The target is a *Methylophaga frappieri* response regulator containing a CheY-like receiver domain and a GGDEF domain, possibly represented here by one domain.

Target sequence: MILSVMTQPENFTQDALTSQANVLEALLKQWHEAIEHESSVSVFLIKIDAYEEIEKKAACTRKILHKINQLLNRQDDHLCHFNRNMIMFITSELSYRQACQFAERIQASIVSLGLQQQINQTASAGITLSIGHVTYSPQREDTVGILDILSAAVRYCQEASKAGGNRCQTRLHTTVLR

Starting minibinder sequence: NKRESKRRIARRFFLILIFRYLDRLEEEEEGDGRVEEEADELLERLMRFFRENGFDVDEYVEYLIRLFRRFFRRR

Folding the sequences together gives this model.
């Protein structure tokens, strides 16, 4: 729903900061609803591996965003650019297992696209993703805030990238993330 | 109403600063010990933005503190 409103051609393509703010506003709302419904929120940070070495960065990014968007079919799904080589996706009401499965589905779907780019070598390599994600069930008077889960997702994405990329990283969070 | 509109503007500016903070955290690889200091800087910049744009800072103080606490934990 919110993605549909945010993806009106002018707003989505011309105002990334407005799109980013709308995604975080959706996360604030979903956080409150998760407390009330005793459910969860999930945040995914998706990094395009070896981005600086990709020859046609904009075209590659557009294909990746298009594919990810084709996988989104839930009303609470919200997607935006995080920065030039990273995408942020949020949703709600996934179990930890479901979130892991979805991250792996995204990562595998990009591999199966068969995007081939010259990457700093004499040989081509397939385009892959590093994904960090967190699923959390917030409580009233919780010691964990929204920035804690966002920061954790960033760290997990960094871990996936440093481990060689083309993988997902998370941890099961039922208590304080630090 | 006018108060709600100004709160929405303040919230959106705060969220933009949150994205900038997260982007910097991604670049630096470590930032655990600096989170609280950077949060104070973000809050001060937001308060300065309100004063410069003619918003009544006292009217919004509690709102901003609640918003800040949802994003930053002090313990």
């Amino acid at each position: 729903m919110i993605l549909s409103v945010m993806t009106q051609p002018e707003n989505f393509t011309q105002d990334a900061l407005t799109s980013q703010a709308n995604v975080l506003e959706a996360l604030l709302k979903q956080w409150h609803e998760a407390i009330e419904h005793e459910s969860s929120v999930s945040v995914f940070l998706i990094k395009i591996d070896a981005y600086e070495e990709i020859e046609k960065k904009a075209a590659c990014t557009r294909k990746i965003l298009h594919k990810i968007n084709q996988l989104l079919n839930r009303q609470d799904d919200h997607l935006c650019h995080f920065n030039r080589n990273m995408i942020m996706f949020i949703t709600s009401e996934l179990s930890y297992r479901q979130a892991c499965q979805f991250a792996e589905r995204i990562q595998a779907s990009i591999v199966s696209l068969g995007l081939q780019q010259q990457i700093n070598q004499t040989a081509s390599a397939g385009i892959t993703l590093s994904i960090g994600h967190v699923t959390y069930s917030p409580q009233r008077e919780d010691t964990v805030g929204i920035l804690d889960i966002l920061s954790a997702a960033v760290r997990y994405c960094q871990e996936a990238s440093k481990a060689g990329g083309n993988r997902c990283q998370t941890r099961l969070h039922t208590t304080v993330l630090r | 109403n006018k108060r709600e509109s100004k709160r929405r503007i303040a919230r959106r500016f705060f969220l933009i600063l949150i994205f900038r903070y997260l982007d910097r955290l991604e670049e630096e690889e470590e930032g655990d010990g600096r989170v609280e200091e950077e949060a104070d800087e973000l809050l001060e910049r937001l308060m300065r933005f309100f004063r410069e744009n003619g918003f009544d800072v006292d009217e919004y103080v509690e709102y901003l503190i609640r918003l800040f606490r949802r994003f930053f934990r002090r313990r």

All structures and effects on binding are a prediction model's best guesses, not measurements.

The first candidate carries I18V and R70S and is predicted to bind better than the start. In binder helix 1, the smaller V18 still rests against target L24. In helix 3, S70 trades arginine's packing on target L28 for a hydrogen bond to H32, keeping the backbone bond to I146. Binder F13 and I16 also reach target M6. The new polar contact may help, though neither mutation is tested alone. This becomes the running best.

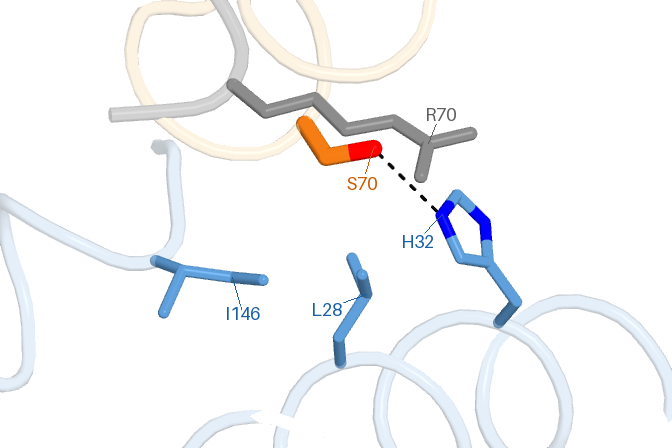
R70S near target L28, H32 and I146, with the old side chain gray, the new one orange and target residues blue. Throughout, dashed lines are the polar contacts of just the one model drawn; the text goes by what most predictions agree on, which may be fewer bonds.

R20K, L22M and F72H together are expected to reduce affinity sharply. The model can no longer place the binder reliably. Previously, binder L22 sits against target F82, L147 and L150, F72 covers L147, and R20 only grazes the target. Disturbing this hydrophobic patch from two sides is a plausible cause.

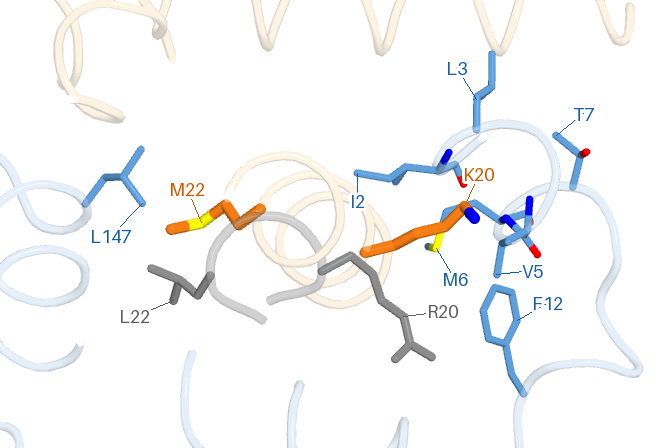
L22M and R20K laid onto the earlier pose, with target residues including I2, M6 and L147.

With R12Q and D32N, predicted affinity decreases steeply. No dependable pose remains. Binder R12 had formed a salt bridge with target E25 and hydrogen bonds to N22 and the T18 backbone, while loop residue D32 had no lasting contact. Both mutations remove a charge, and this candidate cannot separate their effects.

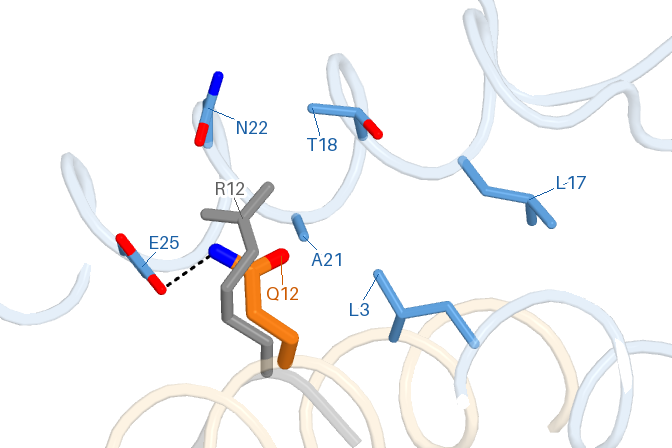
R12Q with target T18, A21, N22 and E25.

The combination of D23Q, V35L and N53Q is predicted to be advantageous. Binder Q23 gives up aspartate's hydrogen bond to target N83, instead bonding to the F82 backbone and lying against that residue. In helix 2, L35 packs on target L147, which valine only brushed, and Q53 stays off the interface. The longer side chains at 23 and 35 may fit the hydrophobic patch more closely, although the contacts with target M6 and binder L25's backbone bond to target Q158 disappear. All three mutations enter the running best.

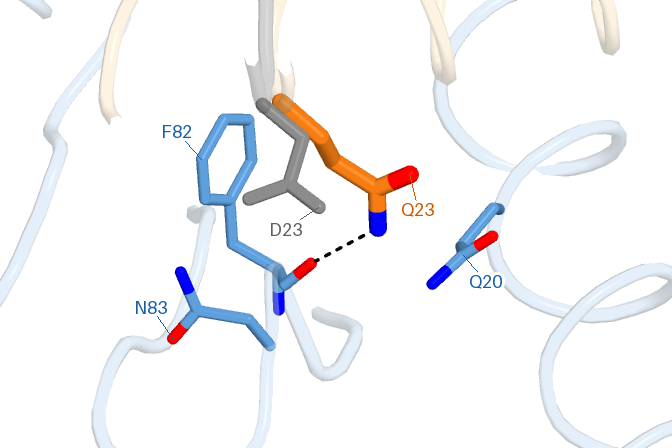
D23Q with target Q20, F82 and N83.

For L15Q, F19I and L35I, the predicted effect is strongly negative. Binder F19 spans target Q20, L24, C80, F82 and M88, whereas the shorter isoleucine reaches only Q20 and L24. I35 loses target L147. Q15 gains a hydrogen bond to target E25, but binder R12 loses its salt bridge there. The added polar contacts probably cannot replace so much hydrophobic packing.

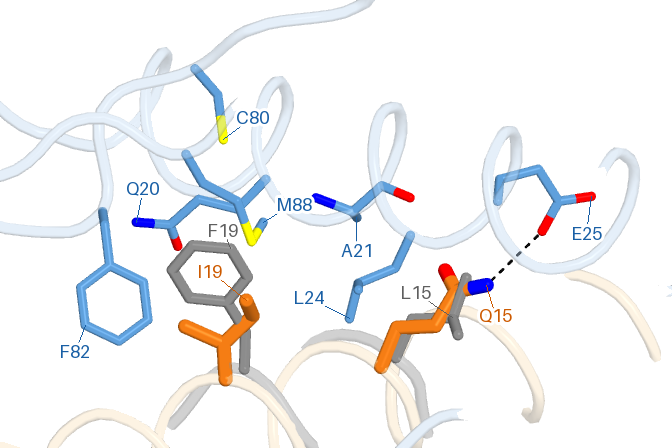
F19I and L15Q with target L24, E25, C80, F82 and M88.

R12Q returns, now with D32P, and is predicted to be tolerated, leaving affinity about the same. Binder Q12 replaces arginine's wider network with a hydrogen bond to target E25, and P32 skims target R155 as aspartate did. R12 thus appears dispensable here, so the earlier loss may reflect D32N or the different background. The running best is unchanged.

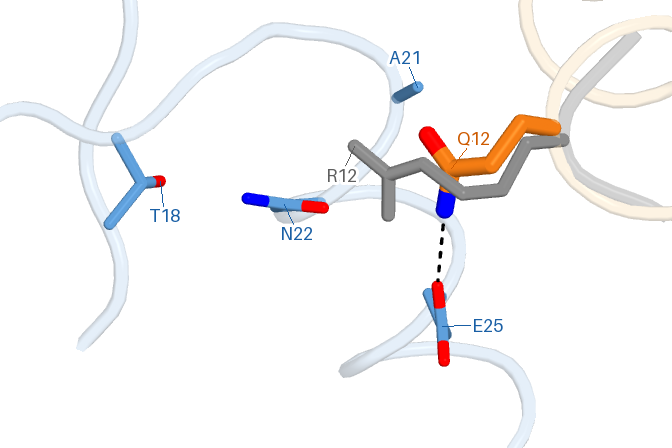
R12Q with target T18, A21, N22 and E25.

A candidate with L22Y, L25W and S70Q is predicted to bind far worse. Its placement on the target is uncertain. All three side chains grow: at 22 against target F82, L147 and L150, at 25 against S151 and V154, and at 70 beside H32. Crowding is a reasonable explanation, but cannot be pinned on one position.

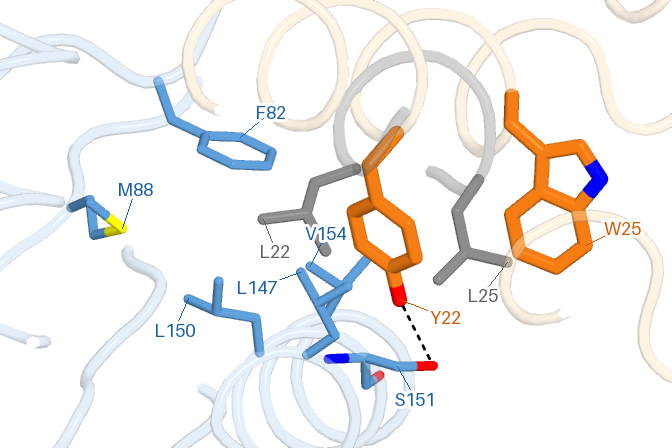
L22Y and L25W with target F82, L147, L150, S151 and V154.

L25Q and E38A are expected to enhance affinity. Binder Q25 keeps leucine's packing on target S151 and V154 and adds hydrogen bonds to the side chain and backbone of S151. An amide seems well suited to this partly polar spot. A38, like the glutamate before it, makes no steady contact. Elsewhere, binder E26 bonds to target N83 and binder R73 to the R140 backbone. Both mutations are carried forward.

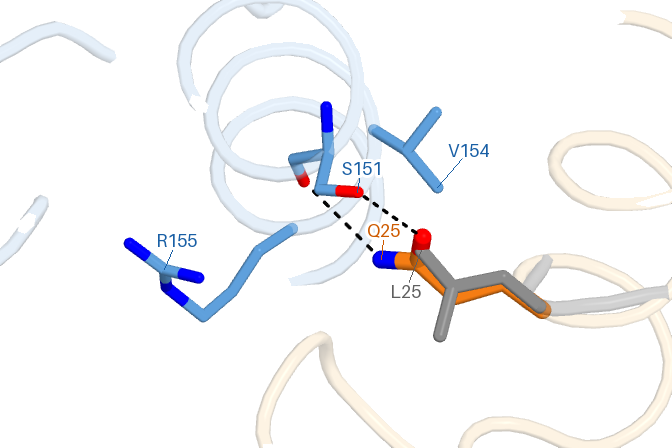
L25Q with target S151, V154 and R155.

E26A, D32E and F71Y are predicted to be very damaging. Alanine at binder position 26 keeps target F82 and the backbone bond to Q158, but loses M86, V154 and the hydrogen bond to N83. Y71 actually gains contacts, including a hydrogen bond to the target L24 backbone, while E32 remains marginal. Lost reach at 26 may be responsible, though burying tyrosine's hydroxyl could also carry a cost.

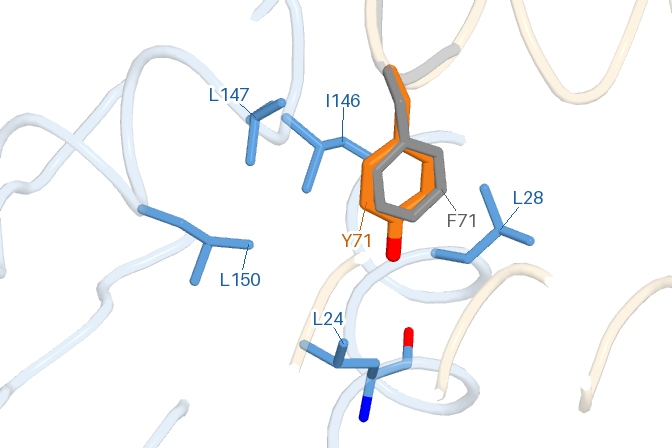
F71Y with target L24, L28, I146 and L147.

Predicted affinity decreases with L15H and E29L. Binder H15 keeps leucine's contacts, adds target A21 and hydrogen-bonds to E25, while binder R12 loses its salt bridge to that glutamate. In the loop, L29 cannot replace the salt bridge from E29 to target K162. Losing these charge pairs may outweigh what histidine adds.

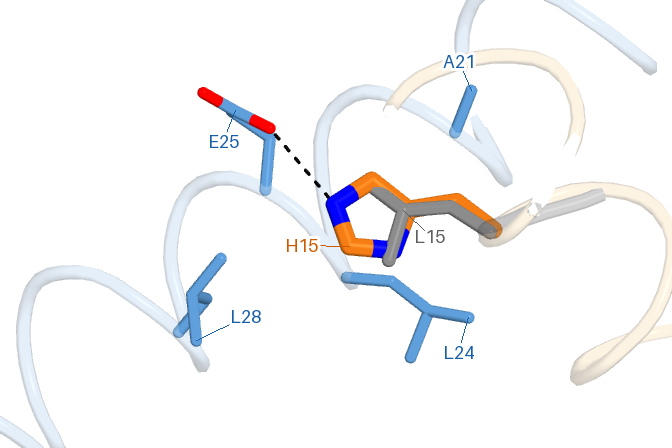
L15H with target A21, L24, E25 and L28.

The predicted effect of G33P, F50M and R73K is positive. Binder K73 stays against the target loop at T143, V144 and G145, but drops arginine's contacts with R140 and D142. P33 lightly touches target S151, M50 makes no steady contact, and binder F71 regains packing on target L28. These contacts do not clearly explain the gain, though proline might stiffen the binder's loop. This candidate is the new running best.

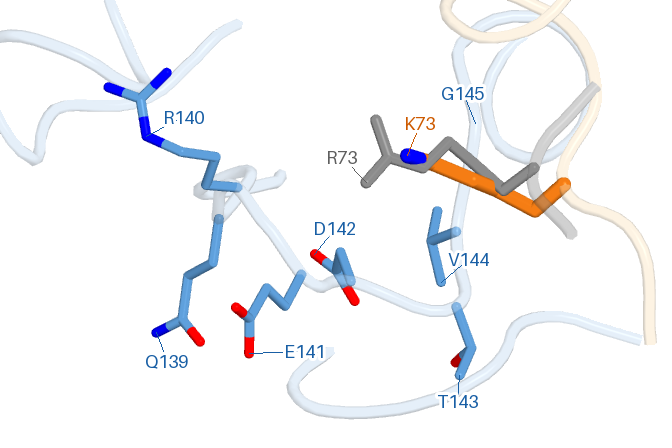
R73K beside the target loop from Q139 to G145.

With L22H, E29S and F72I, the binder is predicted to bind much worse. It has no convincing pose. Histidine brings polarity to where binder L22 met target F82, L147 and L150, serine removes the charge facing target K162, and isoleucine replaces the ring on target L147. Any of these could contribute.

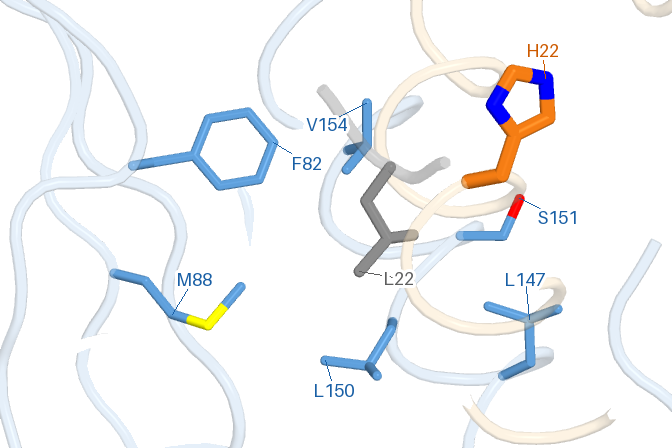
L22H laid onto the earlier pose, with target F82, L147, L150 and S151.

R12Y and F19R are expected to reduce affinity greatly. The model fails to settle on a binding mode. Tyrosine gives up binder R12's salt bridge to target E25, and arginine puts a charge where F19 met target L24, C80, F82 and M88. The latter is the likelier problem, since an earlier candidate tolerates losing R12.

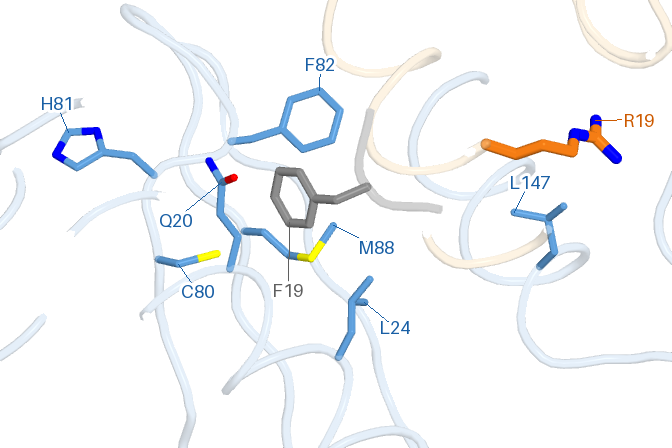
F19R laid onto the earlier pose, with target L24, C80, F82 and M88.

The trio E37R, M47E and E59R is predicted to be highly damaging. None of these positions in binder helices 2 and 3 touches the target steadily, before or after. Yet the pose shifts, binder R12 loses its salt bridge to target E25, and Q25 loses some of its hold on target S151. The effect is presumably indirect, perhaps because the altered charges disturb the binder's own fold.

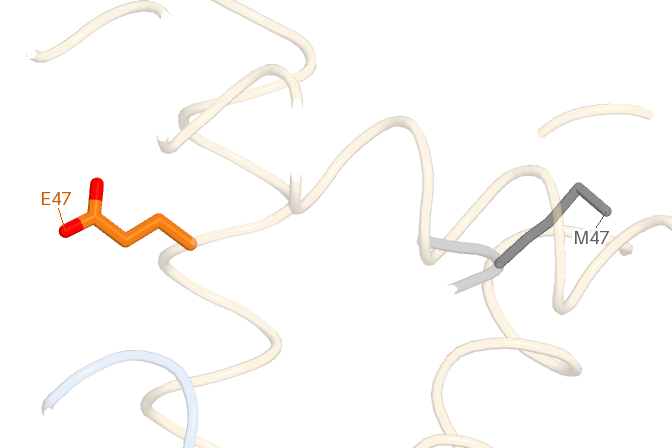
M47E, with the old binder laid onto the new pose and no target residue close enough to draw.

For L22Y with E29D, predicted affinity falls a long way. Again no reliable pose emerges. Tyrosine may not fit where binder L22 packs among target F82, L147, L150 and S151, and the shorter aspartate may struggle to reach target K162.

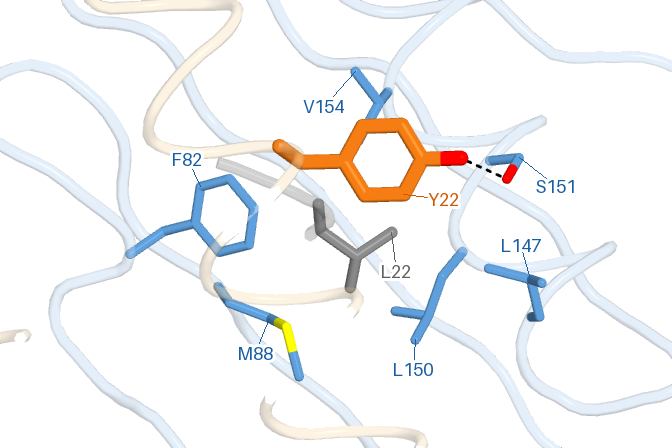
L22Y with target F82, L147, L150 and S151.

The overall best is the candidate that adds G33P, F50M and R73K to the retained I18V, R70S, D23Q, V35L, N53Q, L25Q and E38A. It is predicted to bind far better than the start, with a confidently modelled interface.

Final sequence: NKRESKRRIARRFFLILVFRYLQRQEEEEEGDPRLEEAADELLERLMRFMREQGFDVDEYVEYLIRLFRSFFKRR

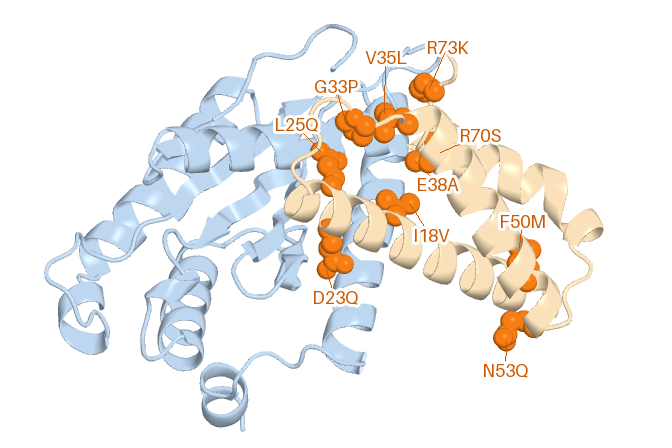
The final complex, with the target pale blue, the binder pale orange and side chains that differ from the start as orange spheres.

The predictions favor a hydrophobic center on binder helix 1: an aromatic F19 against target L24, C80, F82 and M88, and L22 against F82, L147 and L150. Binder L15 and V18 cover target L24, while Y21, L35 and F72 surround L147. Near the C terminus, binder S70 and F71 make backbone bonds to target I146 and L147.

Around this center, the model prefers polar side chains that both pack and hydrogen-bond, such as binder Q23 at target F82 and Q25 at S151. It also favors a long side chain at 26 and glutamate at 29, facing target K162. Binder R11 and R12 pair with target E25, although glutamine can serve at 12.

Replacing binder F19 or L22, shortening E26, changing E29 and making several charge changes away from the interface all accompany worse predicted binding and are best avoided. Every candidate combines mutations, so these preferences for individual positions remain inferences.